Reshaping a nanobody against Moheibacter thioredoxin

The nanobody in this study covers the active-site face of thioredoxin from Moheibacter. Here a tryptophan sits beside a pair of cysteines at the start of a helix, with several loops around them. None of these binders was made or tested in a lab; all structures and binding effects are computed predictions.

Target sequence: MFVEIAEDNLQEVLNQNPKVLVQFGATWCGNCRLLKPKVKRLAEAYPEIQFIYVDAEKFPESRKLAEVNNLPTFAIFKDGKFVNQVVTSKEEHLKEITNEIAGL

Starting nanobody: EVKLVESGGGLVQPGGSLRLSCAASGSNFKFIGMGWYRQTPGKQRDLVADIGRSGFTNYGDSVKGRFTISRDNTKNTVYLQMNSLKPEDTAVYYCYGMDYDEITYWGQGTQVTVSS

In silico complex, binder last:
């Protein structure tokens, strides 16, 4: 399932979902706009993973749960704990980190 | 009325540097993001870099490590420091800004030519 958070509450989402993939992005970010539809498609393919989009400028407490400096950043969490992240514009790297959380 | 004006383009040797600037007219107009795209004749515009008002950045793969984007929010100005220039960087560079209503504004473009 793919959800954009509307409140600064990512920690609550992590506590409620065993596998989470987060895209940190922004509306002005060109690569974020390019990759967002691909994340939505992955959410359909991996129903066991909760996919979350976080605007990194609007939600500072949520962004602190990963190391976000460049966009887009993709971070994965298992049982409420940070596992790994990647900054990428490439769908192949997005697929790799998605497979990583799927296998946990 | 908002107008974006690029400057700093020109002719430079391979391996050289240029610094592009883009300033918005209209003294209190604010952008949530500013950045640069480039275009060669017959091709689509490619992302070079963009930057948010809080300093988050996003770079195109072909310029990562060579170009640095920055902005001065008090002057509504975005800068692009272009180092280690290659002939493949030859293009028209367009400044853009996105306002709080997510409307995008484009400059007229400045030519950058990298040639011996």
């Amino acid at each position: 399932m793919f959800v954009e958070i509307a409140e600064d509450n990512l920690q609550e989402v992590l506590n409620q979902n065993p596998k989470v993939l987060v895209q940190f992005g922004a509306t002005w970010c060109g690569n974020c706009r390019l990759l967002k539809p691909k994340v939505k498609r992955l959410a359909e393919a991996y129903p066991e993973i909760q996919f979350i989009y976080v605007d990194a400028e609007k939600f500072p407490e949520s962004r602190k749960l990963a190391e976000v400096n460049n966009l887009p950043t993709f971070a994965i969490f298992k049982d409420g704990k940070f596992v790994n992240q990647v900054v990428t514009s490439k769908e192949e790297h997005l697929k790799e980190i998605t497979n990583e959380i799927a296998g946990l | 009325e908002v107008k974006l004006v690029e400057s700093g383009g020109g002719l430079v040797q391979p391996g050289g540097s240029l610094r592009l600037s883009c300033a918005a007219s209209g003294s209190n107009f604010k952008f949530i993001g500013m950045g640069w795209y480039r275009q060669t004749p017959g091709k689509q515009r490619d992302l070079v870099a963009d930057i948010g008002r809080s300093g988050f950045t996003n770079y195109g793969d072909s310029v990562k490590g060579r170009f640095t984007i920055s902005r001065d929010n008090t002057k509504n100005t975005v800068y692009l420091q272009m180092n280690s220039l290659k002939p493949e960087d030859t293009a028209v560079y367009y400044c853009y800004g996105m306002d709080y209503d997510e409307i995008t504004y484009w400059g007229q473009g400045t030519q950058v030519t990298v040639s011996s």

Numbering runs sequentially along each chain, with no antibody scheme. At the outset, the binder's CDR2 runs alongside the target's N69–L71 loop, while residues from all three CDRs gather around target W28. Every replacement is in the binder, and each round is compared with the parent sequence, the best design up to that point.

Round 1. N58E changes a CDR2 asparagine that rests against target C29 and N31 and hydrogen-bonds to N31. Predicted affinity increases sharply, and this becomes the parent sequence. E58 keeps those contacts and adds hydrogen bonds to the backbone of target G30 and N31, although binder Y37, D50 and Y59 lose bonds of their own. Backbone NH groups lie exposed at the start of a helix, and glutamate probably has both the charge and the reach to cap them.

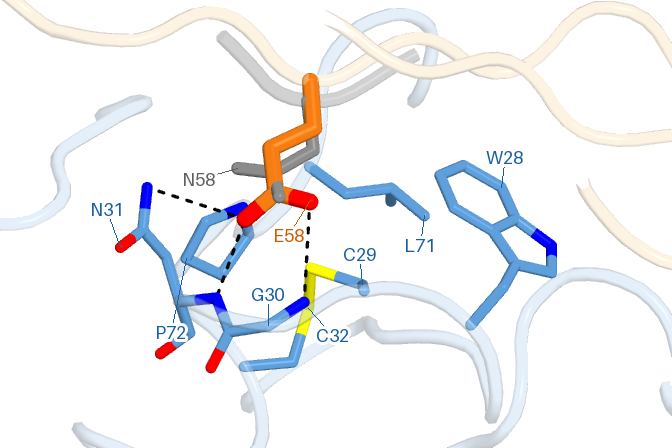
N58E beside target C29, G30 and N31, with the old side chain gray, the new one orange and target residues blue. Only one of the repeated predictions is pictured each time, with dashes for its possible hydrogen bonds; the description keeps to bonds found in a majority of the models.

Round 2. I32L swaps isomers in CDR1, where the isoleucine leans on target T27 and W28. The result is a much poorer predicted binder. L32 finds no lasting contact, and a new salt bridge from binder R53 to target E57 does not compensate. Isoleucine branches closer to the backbone, which may be what holds it against the tryptophan.

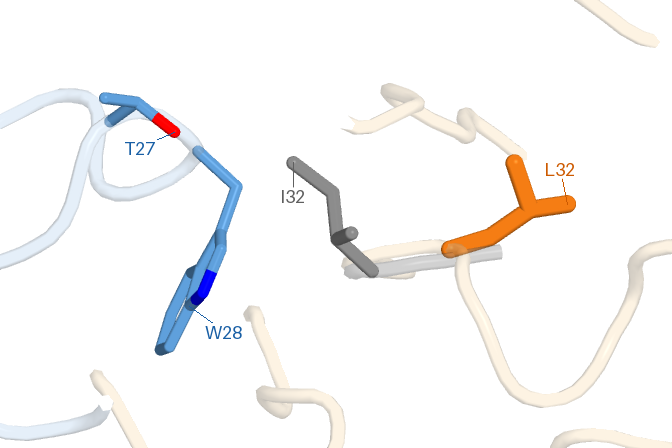
I32L with target T27 and W28.

Round 3. T57I replaces a CDR2 threonine whose backbone pairs with target N69 and L71 and which also hydrogen-bonds to N70. Predicted affinity is essentially unchanged, so the parent sequence stays. I57 gives up the N70 bond but keeps the pairing, suggesting that the backbone does the useful work here.

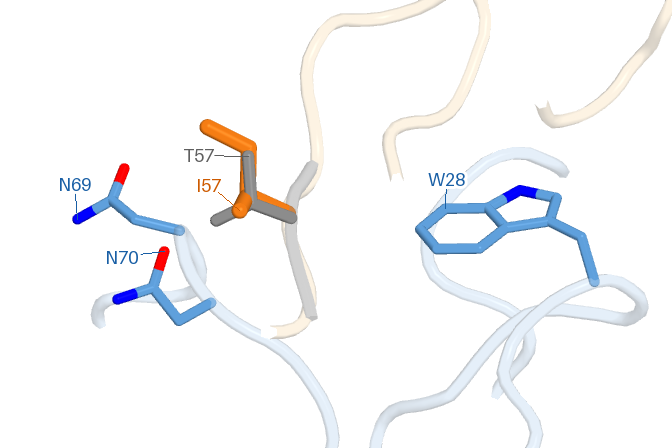
T57I near target N69 and N70.

Round 4. I32M+T57L alters both the isoleucine touching target T27 and W28 and the threonine bonded to the N69–L71 loop. By the model, the pair is less likely to bind. M32 has no stable hold on the target, while L57 preserves the backbone pairing and loses the N70 bond. The lost CDR1 contact echoes round 2, but the two effects cannot be separated.

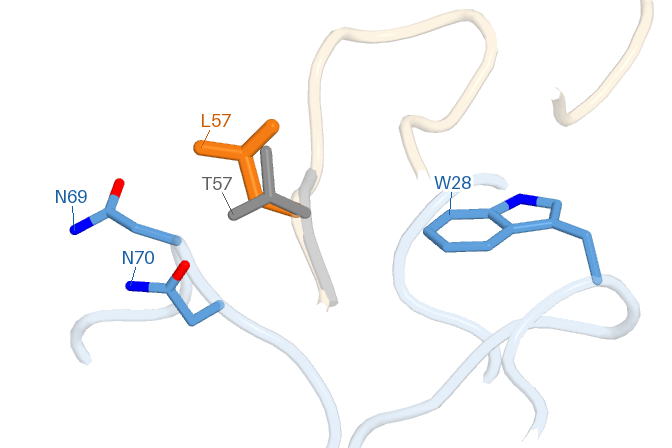
T57L near target N69 and N70.

Round 5. G52S+S54Q enlarges two CDR2 residues: G52 grazes target W28 and E57, and S54 grazes E57. Predicted affinity decreases steeply. S52 now presses against W28 and hydrogen-bonds to E57, while Q54 only brushes E57 and R63. Meanwhile, binder I32 loses target T27, and binder R53 loses its backbone bond to E57. The added bulk may displace the loop, though either replacement could be responsible.

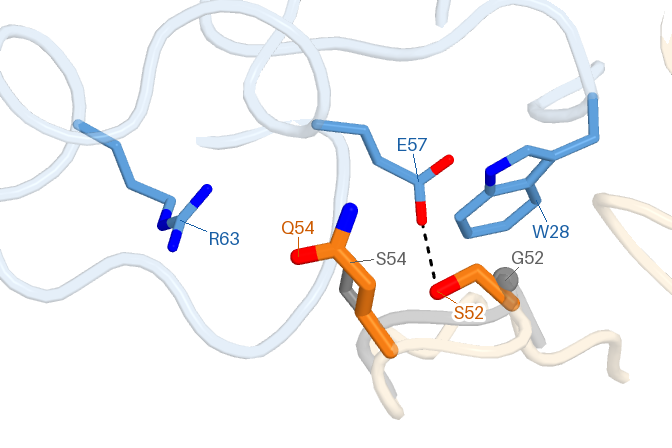
G52S+S54Q with target W28, E57 and R63.

Round 6. G33A+T57I combines a change at a CDR1 glycine, which only skims target W28, with another at the threonine bonded to target N69, N70 and L71. This is a better predicted binder, and both replacements enter the parent sequence. A33 sits against W28, and I57 keeps the backbone pairing, while binder I32 and M98 let go of target T27. Since T57I alone was neutral, the gain probably comes from alanine's methyl group filling a small gap beside the tryptophan.

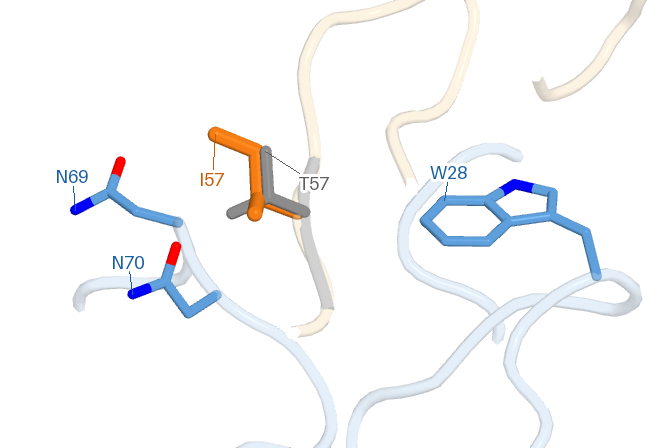
T57I with target W28, N69 and N70.

Round 7. F56Y+Y96I edits two aromatics. In CDR2, F56 nestles among target W28, A56, E57, R63, V68, N69 and L71; in CDR3, Y96 has only a glancing contact with W28. The model makes this design far less likely to bind. Y56 keeps the same neighbors and adds a hydrogen bond to R63, while I96 loses touch with the target. The pocket may resist a bulkier, more polar ring, or Y96 may support the binder's own structure; this round cannot tell which.

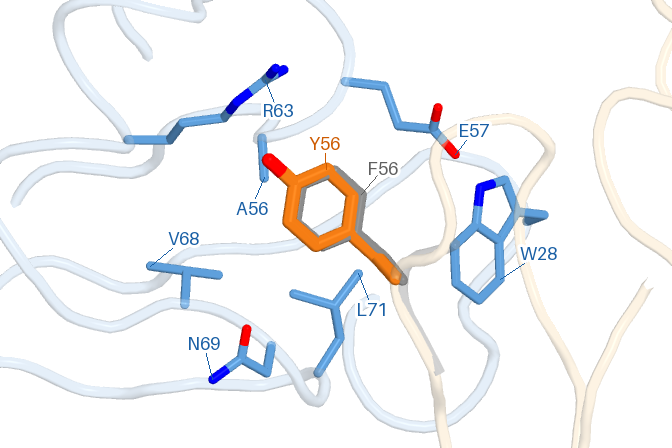
F56Y among target W28, A56, E57, R63, V68, N69 and L71.

Round 8. E58D shortens the glutamate that touches target C29 and bonds to G30 and N31. A large decrease in predicted affinity follows. D58 makes the same set of contacts, so these do not explain the loss. Perhaps the shorter side chain reaches the helix only with strain or poorer bond geometry.

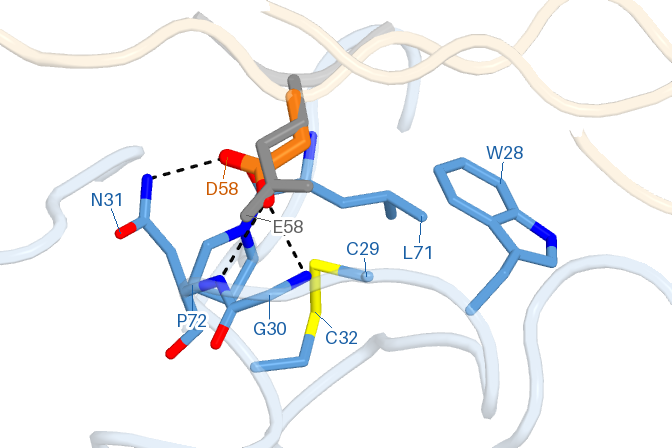
E58D beside target C29, G30 and N31.

Round 9. D50G removes a CDR2 side chain that lies against target W28. Predicted affinity holds about level, and the parent sequence keeps D50. G50 hardly reaches the tryptophan, but binder E58 now touches it, at the expense of some of its contact with target N31. These shifts may roughly cancel.

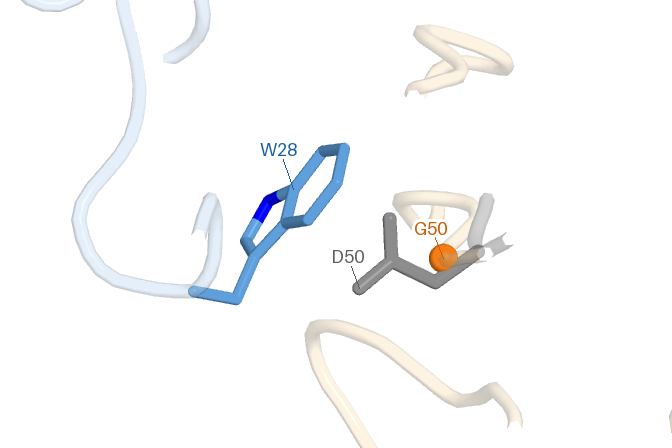
D50G next to target W28.

Round 10. E58A trims the glutamate bonded to target G30 and N31 down to a methyl group. The design is a far poorer predicted binder. A58 makes only faint contact with target W28, C29 and L71, and the hydrogen bonds are gone. Leaving the helix uncapped is the likely cost.

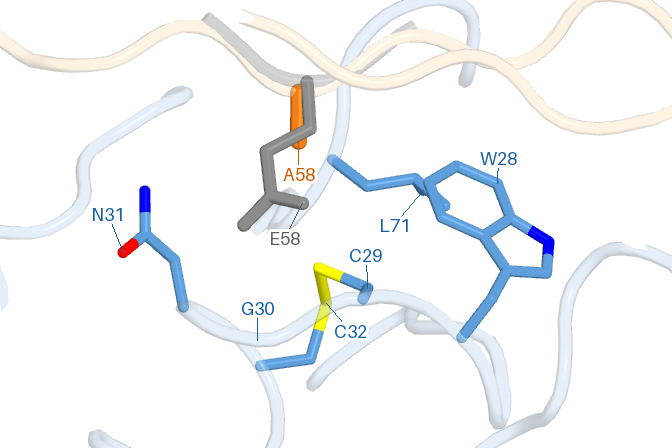
E58A with target W28, C29, G30, N31 and L71.

Round 11. I32L returns, now with A33 next door and the isoleucine touching only target W28. Predicted affinity decreases. Leucine again fails to hold the target, and new bonds from binder R53 and S54 to target E57 do not make up for it. The preference for isoleucine's shape seems to carry across both backgrounds.

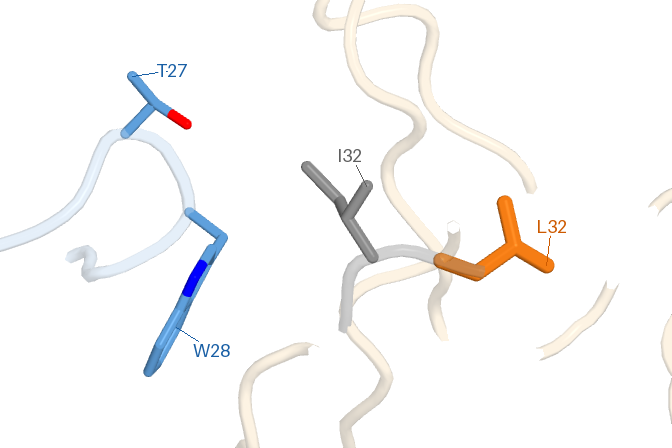
I32L beside target T27 and W28.

Round 12. A33G+E58N restores two starting residues, replacing the alanine against target W28 and the glutamate bonded to G30 and N31. Binding becomes much less likely, by the model. G33 scarcely meets W28, and N58 keeps a bond to N31 but loses those to the helix backbone. Binder I57 also loses its pairing with target N69. The result fits rounds 1 and 6, without showing each replacement's share.

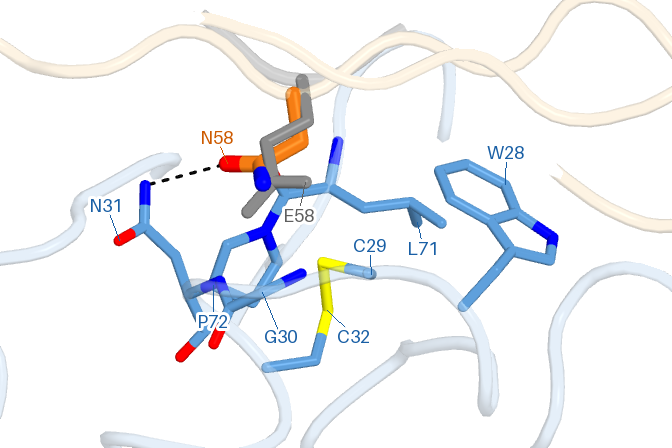
E58N near target C29, G30 and N31.

Round 13. E58S puts a small hydroxyl side chain in place of the glutamate at target C29, G30 and N31. Predicted affinity decreases by a wide margin. S58 hydrogen-bonds to target N31 and to the L71 backbone, but not to the helix backbone. Short and uncharged, serine apparently cannot stand in as a cap.

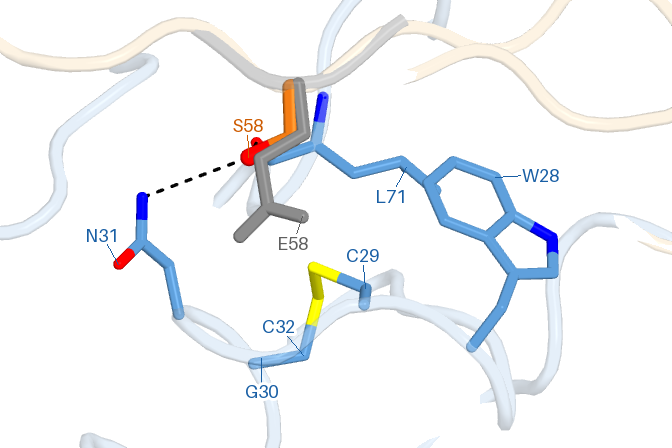
E58S with target C29, G30, N31 and L71.

Round 14. Y96E places an acid at the CDR3 tyrosine that lightly brushes target W28. This gives a poorer predicted binder. E96 makes no consistent target contact, but so little is lost that the contacts hardly account for the outcome. The aromatic ring may help brace the nanobody's binding face.

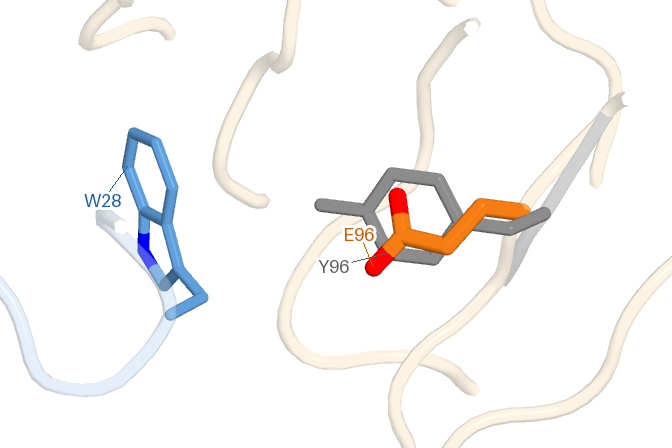
Y96E near target W28.

Round 15. F56L exchanges the ring lodged among target W28, A56, E57, R63, V68, N69 and L71 for a smaller aliphatic side chain. Predicted affinity increases, and L56 joins the parent sequence. Leucine retains all those neighbors. Binder S54 gains hydrogen bonds to target E57 and R63, and framework residue D61 forms a salt bridge with target K90. A more compact filling may let the nanobody seat itself better.

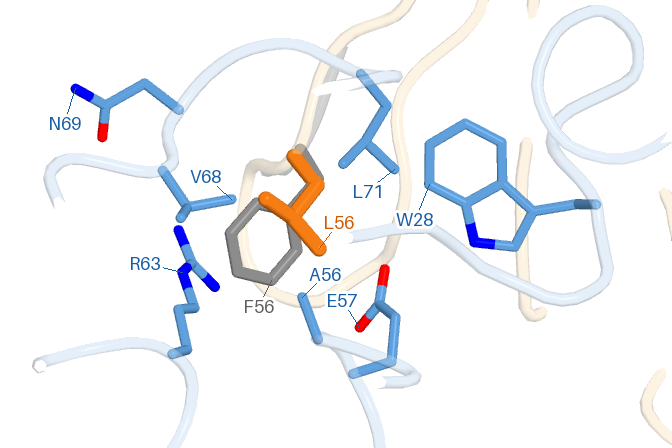
F56L among target W28, A56, E57, R63, V68, N69 and L71.

Round 16. E58N, on its own this time, replaces the glutamate bonded to target G30 and N31. The model finds the design much less likely to bind. N58 still touches target C29 and bonds to N31, but the backbone bonds vanish. Even with A33 and L56 in place, a shorter, neutral amide seems unable to cap the helix.

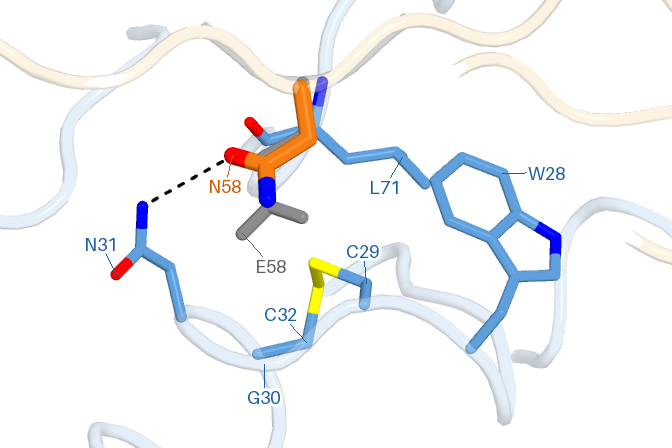
E58N beside target C29, G30 and N31.

Round 17. I57H changes the isoleucine whose backbone pairs with target N69 and L71. The design is about as good a predicted binder as before, and I57 stays. H57 keeps the pairing and adds contact with N69 and N70, while binder E58 sits less closely against target N31. Again, the side chain here appears to matter little.

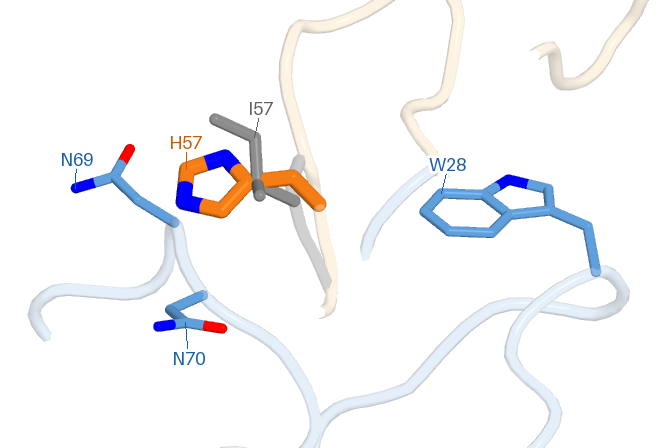
I57H near target N69 and N70.

The best design overall comes from round 15 and carries G33A+F56L+T57I+N58E. It is a far better predicted binder than the starting nanobody, and its interface is modelled with confidence.

Final nanobody: EVKLVESGGGLVQPGGSLRLSCAASGSNFKFIAMGWYRQTPGKQRDLVADIGRSGLIEYGDSVKGRFTISRDNTKNTVYLQMNSLKPEDTAVYYCYGMDYDEITYWGQGTQVTVSS

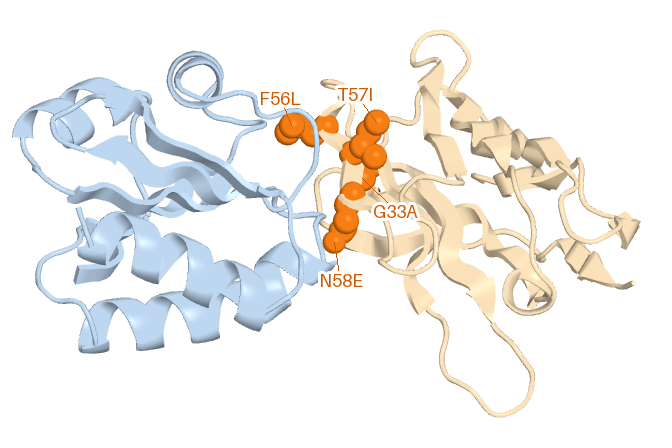
The final complex, with the target pale blue, the binder pale orange and the side chains that differ from the start as orange spheres.

What does this target want from a binder? Above all, the predictions favor glutamate at binder position 58, capping the helix at target G30 and N31; aspartate, asparagine, serine and alanine all do much worse. Around target W28, they favor close nonpolar contact from binder I32 and A33, alongside M98. At binder position 56, leucine suits the pocket between target W28, R63 and L71 better than phenylalanine. Position 57 supplies backbone pairing with target N69 and L71 and accepts threonine, isoleucine or histidine, while position 50 tolerates glycine. At the edges, binder S54 bonds to target E57 and R63, and binder D61 to target S89 and K90.

The predictions argue against shortening E58, replacing I32 with leucine, putting an acid in place of Y96, or enlarging G52 and S54 together. They also caution against judging a replacement by its new hydrogen bonds, since several designs gain one and still lose predicted affinity.